# Side-chain replacements in a nanobody against a MaoC-like protein

The target is a MaoC-like domain-containing protein from Alicyclobacillaceae, possibly one domain of a longer chain. Its site combines helix, strand and loop, with both hydrophobic and polar groups.

Target sequence: MKRQVEVGMELPELVKGPVTHTDLVKYSGASGDYNPIHTVESFAKAVGLGGVIAHGMLTMAYVGQLLTDYASNDADLVDYGVRFRSMVRPGDTITCKGTIVKVEPSDKGMLAYIQVQALTQNNEVVIKGNATLRFDR

Starting nanobody: QVQLVESGGGLVQPGGSLRLSCAASGSDGFILIMGWYRQAPGEQRESVASMHIGGSTDYADSVKGRFTISRDNAKNTVALQMNSLKPEDTAVYYCHALVLEFDRLYHYWGQGTQVTVSS

A model of the two together, with the target as the first chain:
């Protein structure tokens, strides 16, 4: 299957949420991250957060899903890293976006370098990052 | 890793004023609380004033109305304005930060600055 991948192409957006408290409880169990900042309101207030926040890794996984959905059966995700820019809270809806910023040859195909970000419903950036997809088909 | 650098301590007469400053550098996380603790000889370290990421502040009862904590948003700097100083305020003052990094909480401390209130 021939895949057209060019600098400047935008990945199809992925919208997740609204994030719920139940989502955070489920993710704590699935991930083994039981830090009470994610599930216990009184604890999160005591440490200055004002309320529980989503696991950074959950939001990173949403952007990961953007990348793997785009890759489909045509590419492998070979590098992926993010910086957390703000916190995600219950009630937030997260829009994940990506733009191809570089394409170069590889052994059997090409590498696509993608800048990614995730934003809340208020256009607050919560993640910025970079990823590399390898197309070898 | 966060580094905290205090400045502004010194010797002052009762009723005088000092301004402490603390700059945080090197953080890839979220600074949730910045503030000041103090420790006098033979005593336990105690909280003096703190500022939360959302802007709320807490003060020890002994300093309310005399001390004001403020934050410079552009520089990750917190300051403590200390007015109407009393001999009881004599202590080493430590900058403190509570930082959220990759879903973990870390406490960071400055090396301390001496404040001496003496006539």

Numbering runs sequentially along each chain, not by an antibody scheme. Nothing here is measured: all structures and binding effects are computational predictions. Each mutant is made from and compared with the working design, the best so far. Replacements are always in the nanobody.

## Asp103→Asn

Asp103, in CDR3, lies near the target's like-charged Asp33, packs against its His38 and His55, and hydrogen-bonds to its Asn35 and Gly56. Is the Asn mutant a better binder?

No, it is predicted to bind worse, and has no reliable pose. In this arrangement, the carboxylate's bond to the Gly56 backbone may outweigh the nearby repulsion.

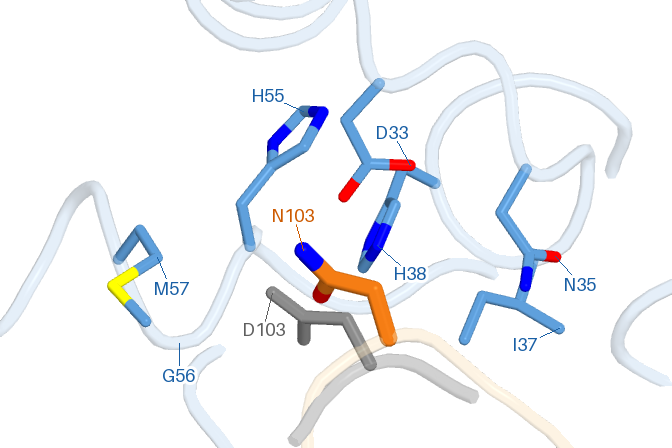
Asp103→Asn overlaid on the earlier pose near target Asp33, Asn35, His38 and His55, with the old side chain gray, the new orange and target residues blue. Only one of the repeated predictions is pictured each time, with dashes for its possible hydrogen bonds; the description keeps to bonds found in a majority of the models.

## Leu32→Ile

Leu32, in CDR1, rests on the target's Leu49. How does its isomer affect binding?

Unfavourably: predicted binding suffers. The mutant's placement is uncertain, but branching nearer the backbone may spoil the fit.

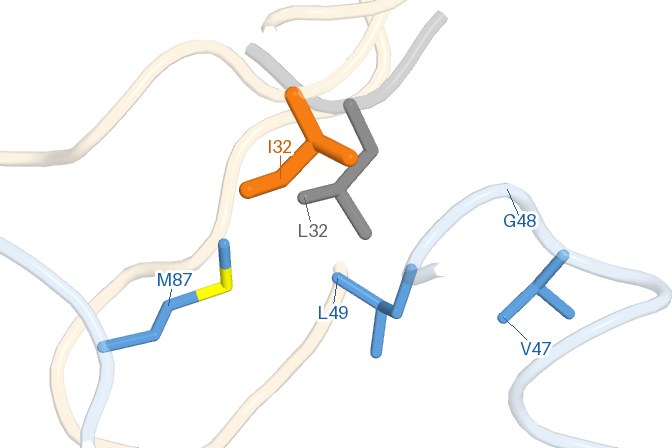
Leu32→Ile near target Val47, Gly48, Leu49 and Met87.

## Leu105→Asn

Leu105, in CDR3, covers the target's helical residues Ile37, Phe43 and Val47. What is the verdict on Asn?

Unfavourable, with weaker predicted binding and no dependable pose. An amide is probably a poor partner for this hydrophobic patch while the nanobody sits this way.

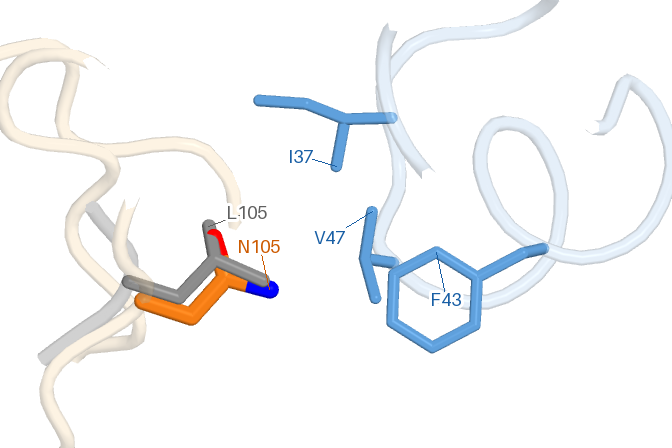
Leu105→Asn overlaid on the earlier pose, with target Ile37, Phe43 and Val47.

## Phe30→Met

Phe30, in CDR1, lies along the target's Arg85, Ser86 and Met87. Does Met make a better binder?

No, the mutant is expected to bind worse. Its position is unresolved; a flexible chain may support this pose less well than a flat ring.

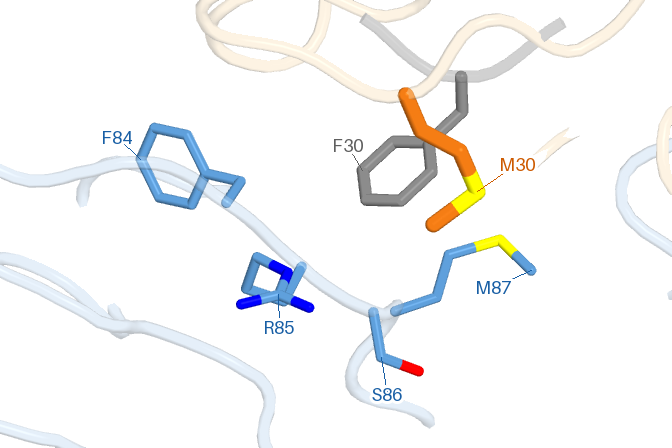
Phe30→Met beside target Phe84 through Met87.

## Ile53→Leu

Ile53, in CDR2, only grazes the target's Gly48. What effect does Leu have?

A favourable one: predicted binding improves, and this mutant becomes the working design. Leu53 makes no consistent contact with the target, so the contacts do not explain the gain.

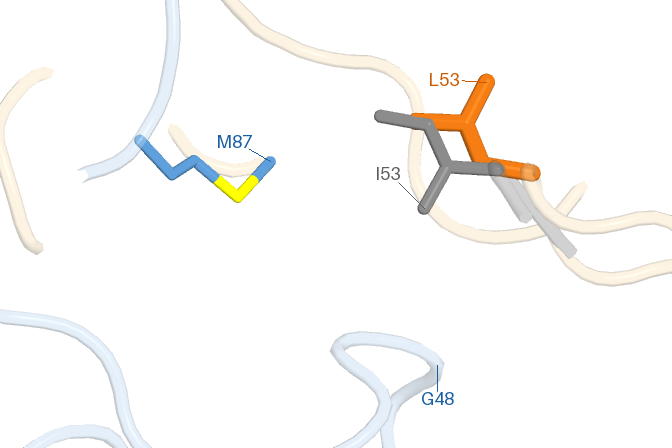
Ile53→Leu near target Gly48 and Met87.

## Leu105→Asn, with Leu53 present

Leu105 still sits against the target's Ile37, Phe43 and Val47. What is the verdict on Asn in this background?

Unfavourable, with far weaker predicted binding. Again no clear pose emerges, and Leu53 apparently cannot offset the lost hydrophobic packing.

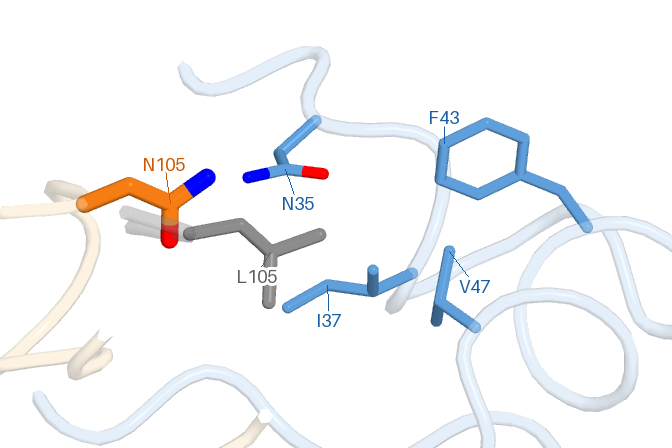
Leu105→Asn with target Asn35, Ile37, Phe43 and Val47.

## Phe30→Leu, Asp103→Thr and Leu105→Asn

On the target, Phe30 touches Arg85 through Met87, Asp103 sits among Asp33, Asn35, His38, His55 and Gly56, and Leu105 covers the helical patch. Is the triple mutant a better binder?

Yes, it is predicted to bind far better, and all three replacements enter the working design. The pose shifts. Leu30 now meets the target's Phe84, and Thr103 packs on its Asp33 without charge repulsion. The target's Asn35 keeps its hydrogen bond to the backbone at 103 and gains one from Asn105.

Elsewhere, the nanobody's Leu32 gains target Ile53, its Ile33 gains target Leu49, and its His52 trades packing on target Gly48 for a hydrogen bond to that backbone. Its Phe102 leaves target Met57 and Phe84. The shift plausibly makes Asn105 useful by giving it a polar partner, but no single replacement can take the credit.

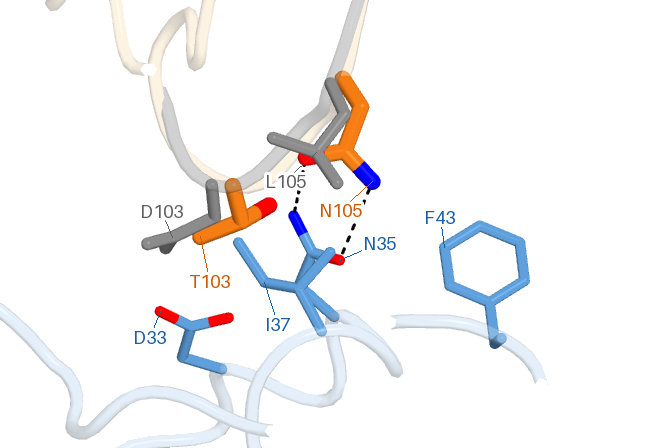
Asp103→Thr and Leu105→Asn, with the old nanobody overlaid on the new pose, near target Asp33, Asn35, Ile37 and Phe43.

## Leu98→Met, Thr103→Ile and Arg104→Tyr

In CDR3, Leu98 contacts the target's Val47 and Leu49, Thr103 engages its Asp33 and Asn35, and Arg104 brushes its Asn35. How do these replacements together affect binding?

Predicted binding suffers. Met98 keeps only Val47, while Ile103 and Tyr104 repeat their predecessors' contacts. CDR2 loosens: His52 and Gly54 lose hydrogen bonds to the backbones of target Gly48 and Arg85, respectively, and Leu53 leaves target Met87. Those losses may explain the decline, though the responsible replacement is unclear.

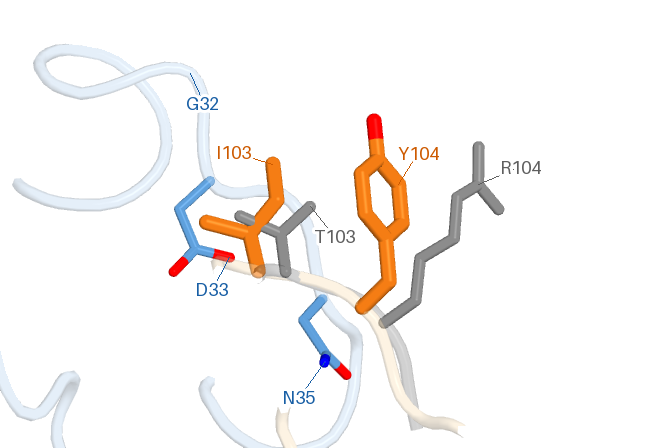
Thr103→Ile and Arg104→Tyr beside target Gly32, Asp33 and Asn35.

## Thr103→Ile

Thr103 packs on the target's Asp33, its backbone bonded to target Asn35. What is the verdict on Ile alone?

Unfavourable, with far weaker predicted binding and no trustworthy pose. A larger, wholly nonpolar group may suit this polar loop poorly. Yet Ile keeps these contacts in the preceding mutant, so a simple clash is unlikely.

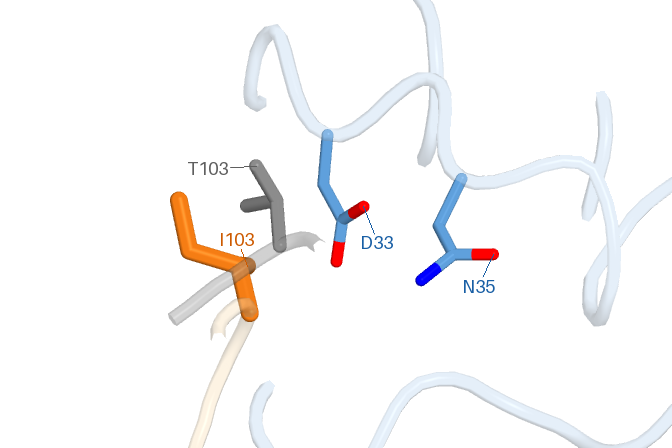
Thr103→Ile beside target Asp33 and Asn35.

## Leu32→Ile, in the shifted pose

The nanobody's Leu32 now touches both Leu49 and Ile53 of the target. Does Ile make a better binder here?

No, it is predicted to bind far worse and cannot be placed with confidence. Losses in both backgrounds suggest that leucine's shape matters beyond its hydrophobicity.

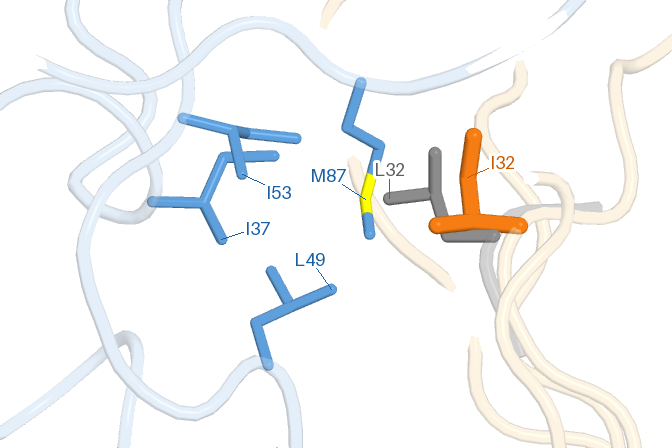
Leu32→Ile overlaid on the earlier pose, with target Ile37, Leu49, Ile53 and Met87.

## Ile33→Leu

The nanobody's Ile33, in CDR1, lies against the target's Gly48 and Leu49. What effect does Leu have?

Predicted binding suffers greatly, and the pose becomes uncertain. Isoleucine's branch near the backbone may fit this close approach in a way that leucine cannot.

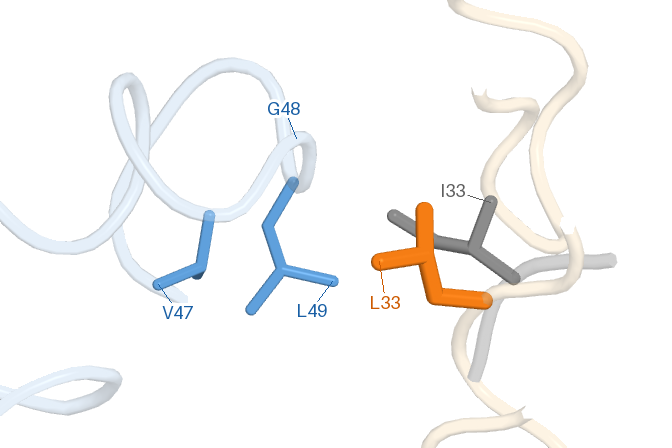
Ile33→Leu beside target Val47, Gly48 and Leu49.

## Leu98→Met

Leu98 spans the target's Val47 and Leu49. What is the verdict on Met alone?

Unfavourable, with far weaker predicted binding. Met98 touches both residues, but the nanobody's Gly54 loses its backbone bond to target Arg85, as in the earlier Met98 mutant. A flexible side chain may brace the pose less well, though local contacts do not explain so large a drop.

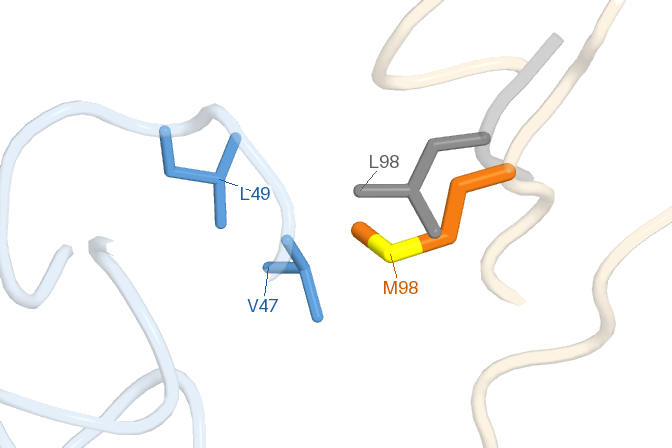
Leu98→Met against target Val47 and Leu49.

## Leu32→Pro, Ile33→Val and Leu53→Asp

The nanobody's Leu32 and Ile33 flank target Leu49, and its Leu53 packs along target Arg85, Ser86 and Met87. Does this combination bind better?

No, it is expected to bind far worse, with no convincing pose. Proline constrains the backbone, valine shortens a packing group and aspartate puts charge into a packed contact. Any of these could contribute.

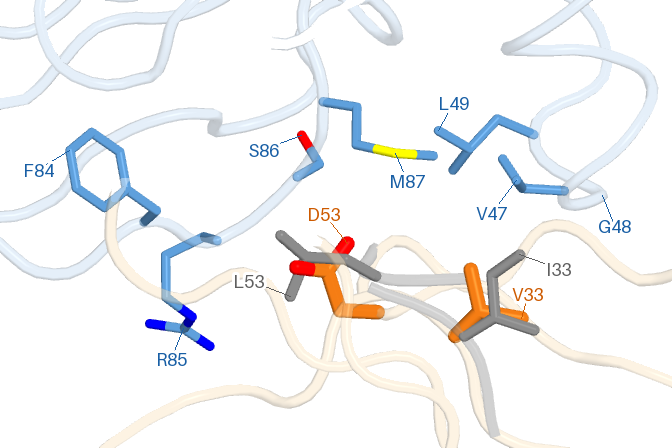
Leu53→Asp and Ile33→Val overlaid on the earlier pose, with target Val47 through Leu49 and Phe84 through Met87.

## Leu100→Ala

Leu100, in CDR3, makes only glancing contact with the target's Asn35 and Ile37. How does trimming it affect binding?

Predicted binding suffers greatly. Ala100 skims the same residues, but the loop's contacts rearrange. The backbone bond to target Asn35 passes from Thr103 to Phe102 and Arg104, and Phe102 meets target Asp33. Leu100 probably helps hold CDR3 in shape.

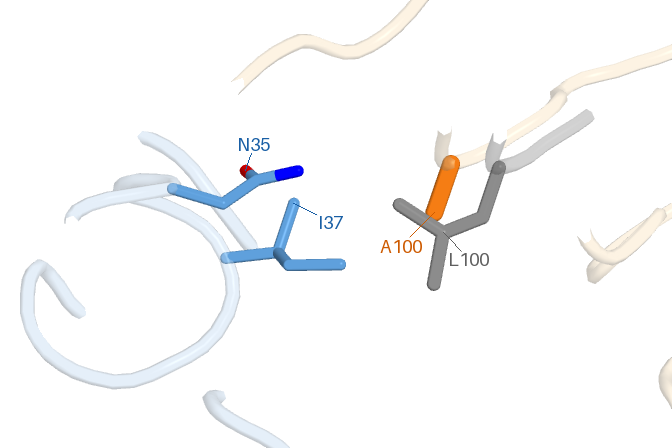
Leu100→Ala near target Asn35 and Ile37.

## Ile33→Gly

The nanobody's Ile33 packs against target Gly48 and Leu49. What is the verdict on removing its side chain?

Unfavourable, with far weaker predicted binding and no settled pose. Glycine likely leaves a gap and loosens the backbone. Together with the Leu result, this points to a need for both bulk and shape.

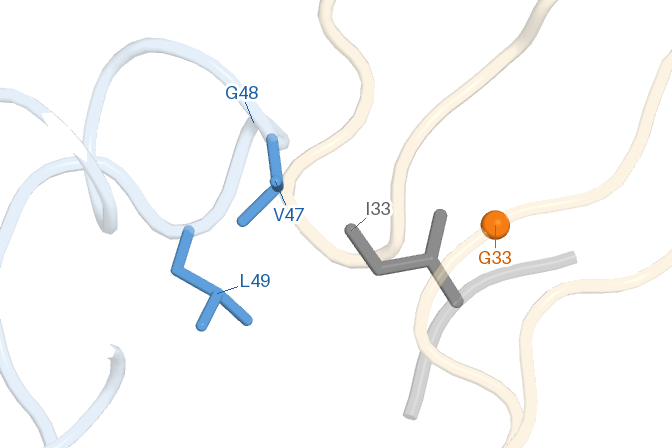
Ile33→Gly beside target Val47, Gly48 and Leu49.

## Leu32→Val, Gly54→Leu and Thr103→Ser

The nanobody's Leu32 touches target Leu49 and Ile53, its Gly54 bonds backbone to backbone with target Arg85, and its Thr103 engages target Asp33 and Asn35. Is this mutant a better binder?

No, it is predicted to bind far worse, and its placement is doubtful. Val and Ser may give up packing, while Leu may crowd the backbone pairing. Their effects cannot be separated.

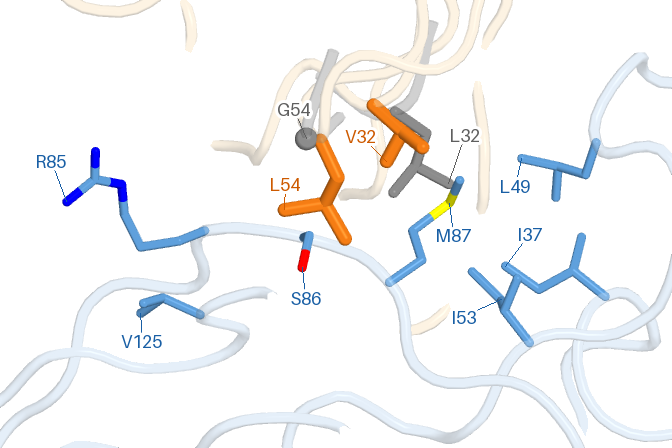
Gly54→Leu and Leu32→Val overlaid on the earlier pose, near target Leu49, Ile53 and Arg85 through Met87.

## Leu98→Phe

Leu98 rests on the target's Val47 and Leu49. What effect does an aromatic ring have?

A favourable one: predicted binding improves, and Phe98 joins the working design. It keeps Val47 and exchanges Leu49 for target Ile37. The broad, rigid ring probably fills this hydrophobic patch better than Leu or flexible Met.

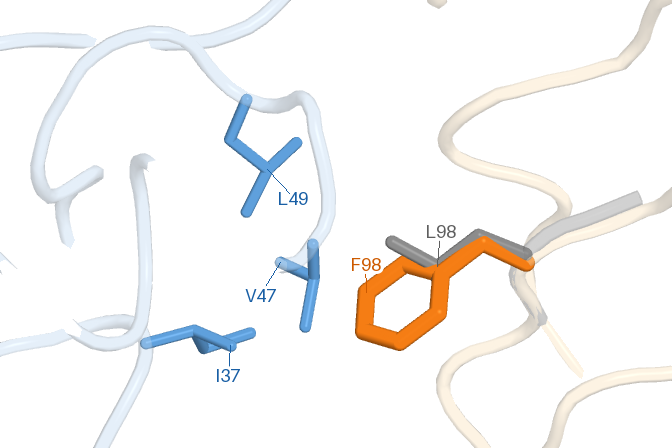
Leu98→Phe among target Ile37, Val47 and Leu49.

## The resulting design

The best design carries Phe30→Leu, Ile53→Leu, Leu98→Phe, Asp103→Thr and Leu105→Asn. It is predicted to bind far better than the starting nanobody, with a confidently modelled interface.

Final nanobody: QVQLVESGGGLVQPGGSLRLSCAASGSDGLILIMGWYRQAPGEQRESVASMHLGGSTDYADSVKGRFTISRDNAKNTVALQMNSLKPEDTAVYYCHAFVLEFTRNYHYWGQGTQVTVSS

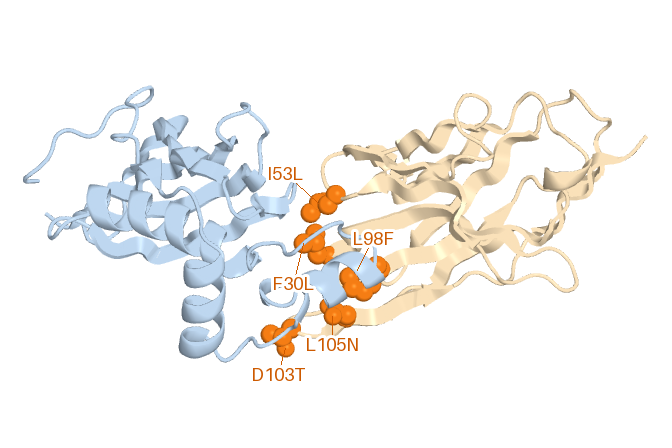
The final complex, with the target pale blue, the nanobody pale orange and side chains that differ from the start as orange spheres.

## What this target wants from a binder

The predictions favor closely fitted hydrophobic side chains over the target's Ile37, Val47, Leu49 and Ile53. The nanobody supplies them with Leu32, Ile33 and an aromatic Phe98, while Leu100 touches target Ile37 and probably supports CDR3.

Along the target's Phe84 through Met87, the favored design uses Leu30 and Leu53 for packing and Gly54 for a backbone hydrogen bond. Its His52 bonds to the target's Gly48 backbone and packs on target Leu49 and Met87. At the target's polar Asp33 and Asn35, the predictions favor small, neutral, polar partners, Thr103 and Asn105, with Asn105 favored only alongside the replacements that shift the pose.

In the nanobody, the predictions argue against swapping Leu and Ile at 32 or 33, trimming 33 to Gly or 100 to Ala, and placing Met at 98 or Ile at 103. They favor keeping the exact shapes that support this pose over substitutes that are merely similar in chemistry.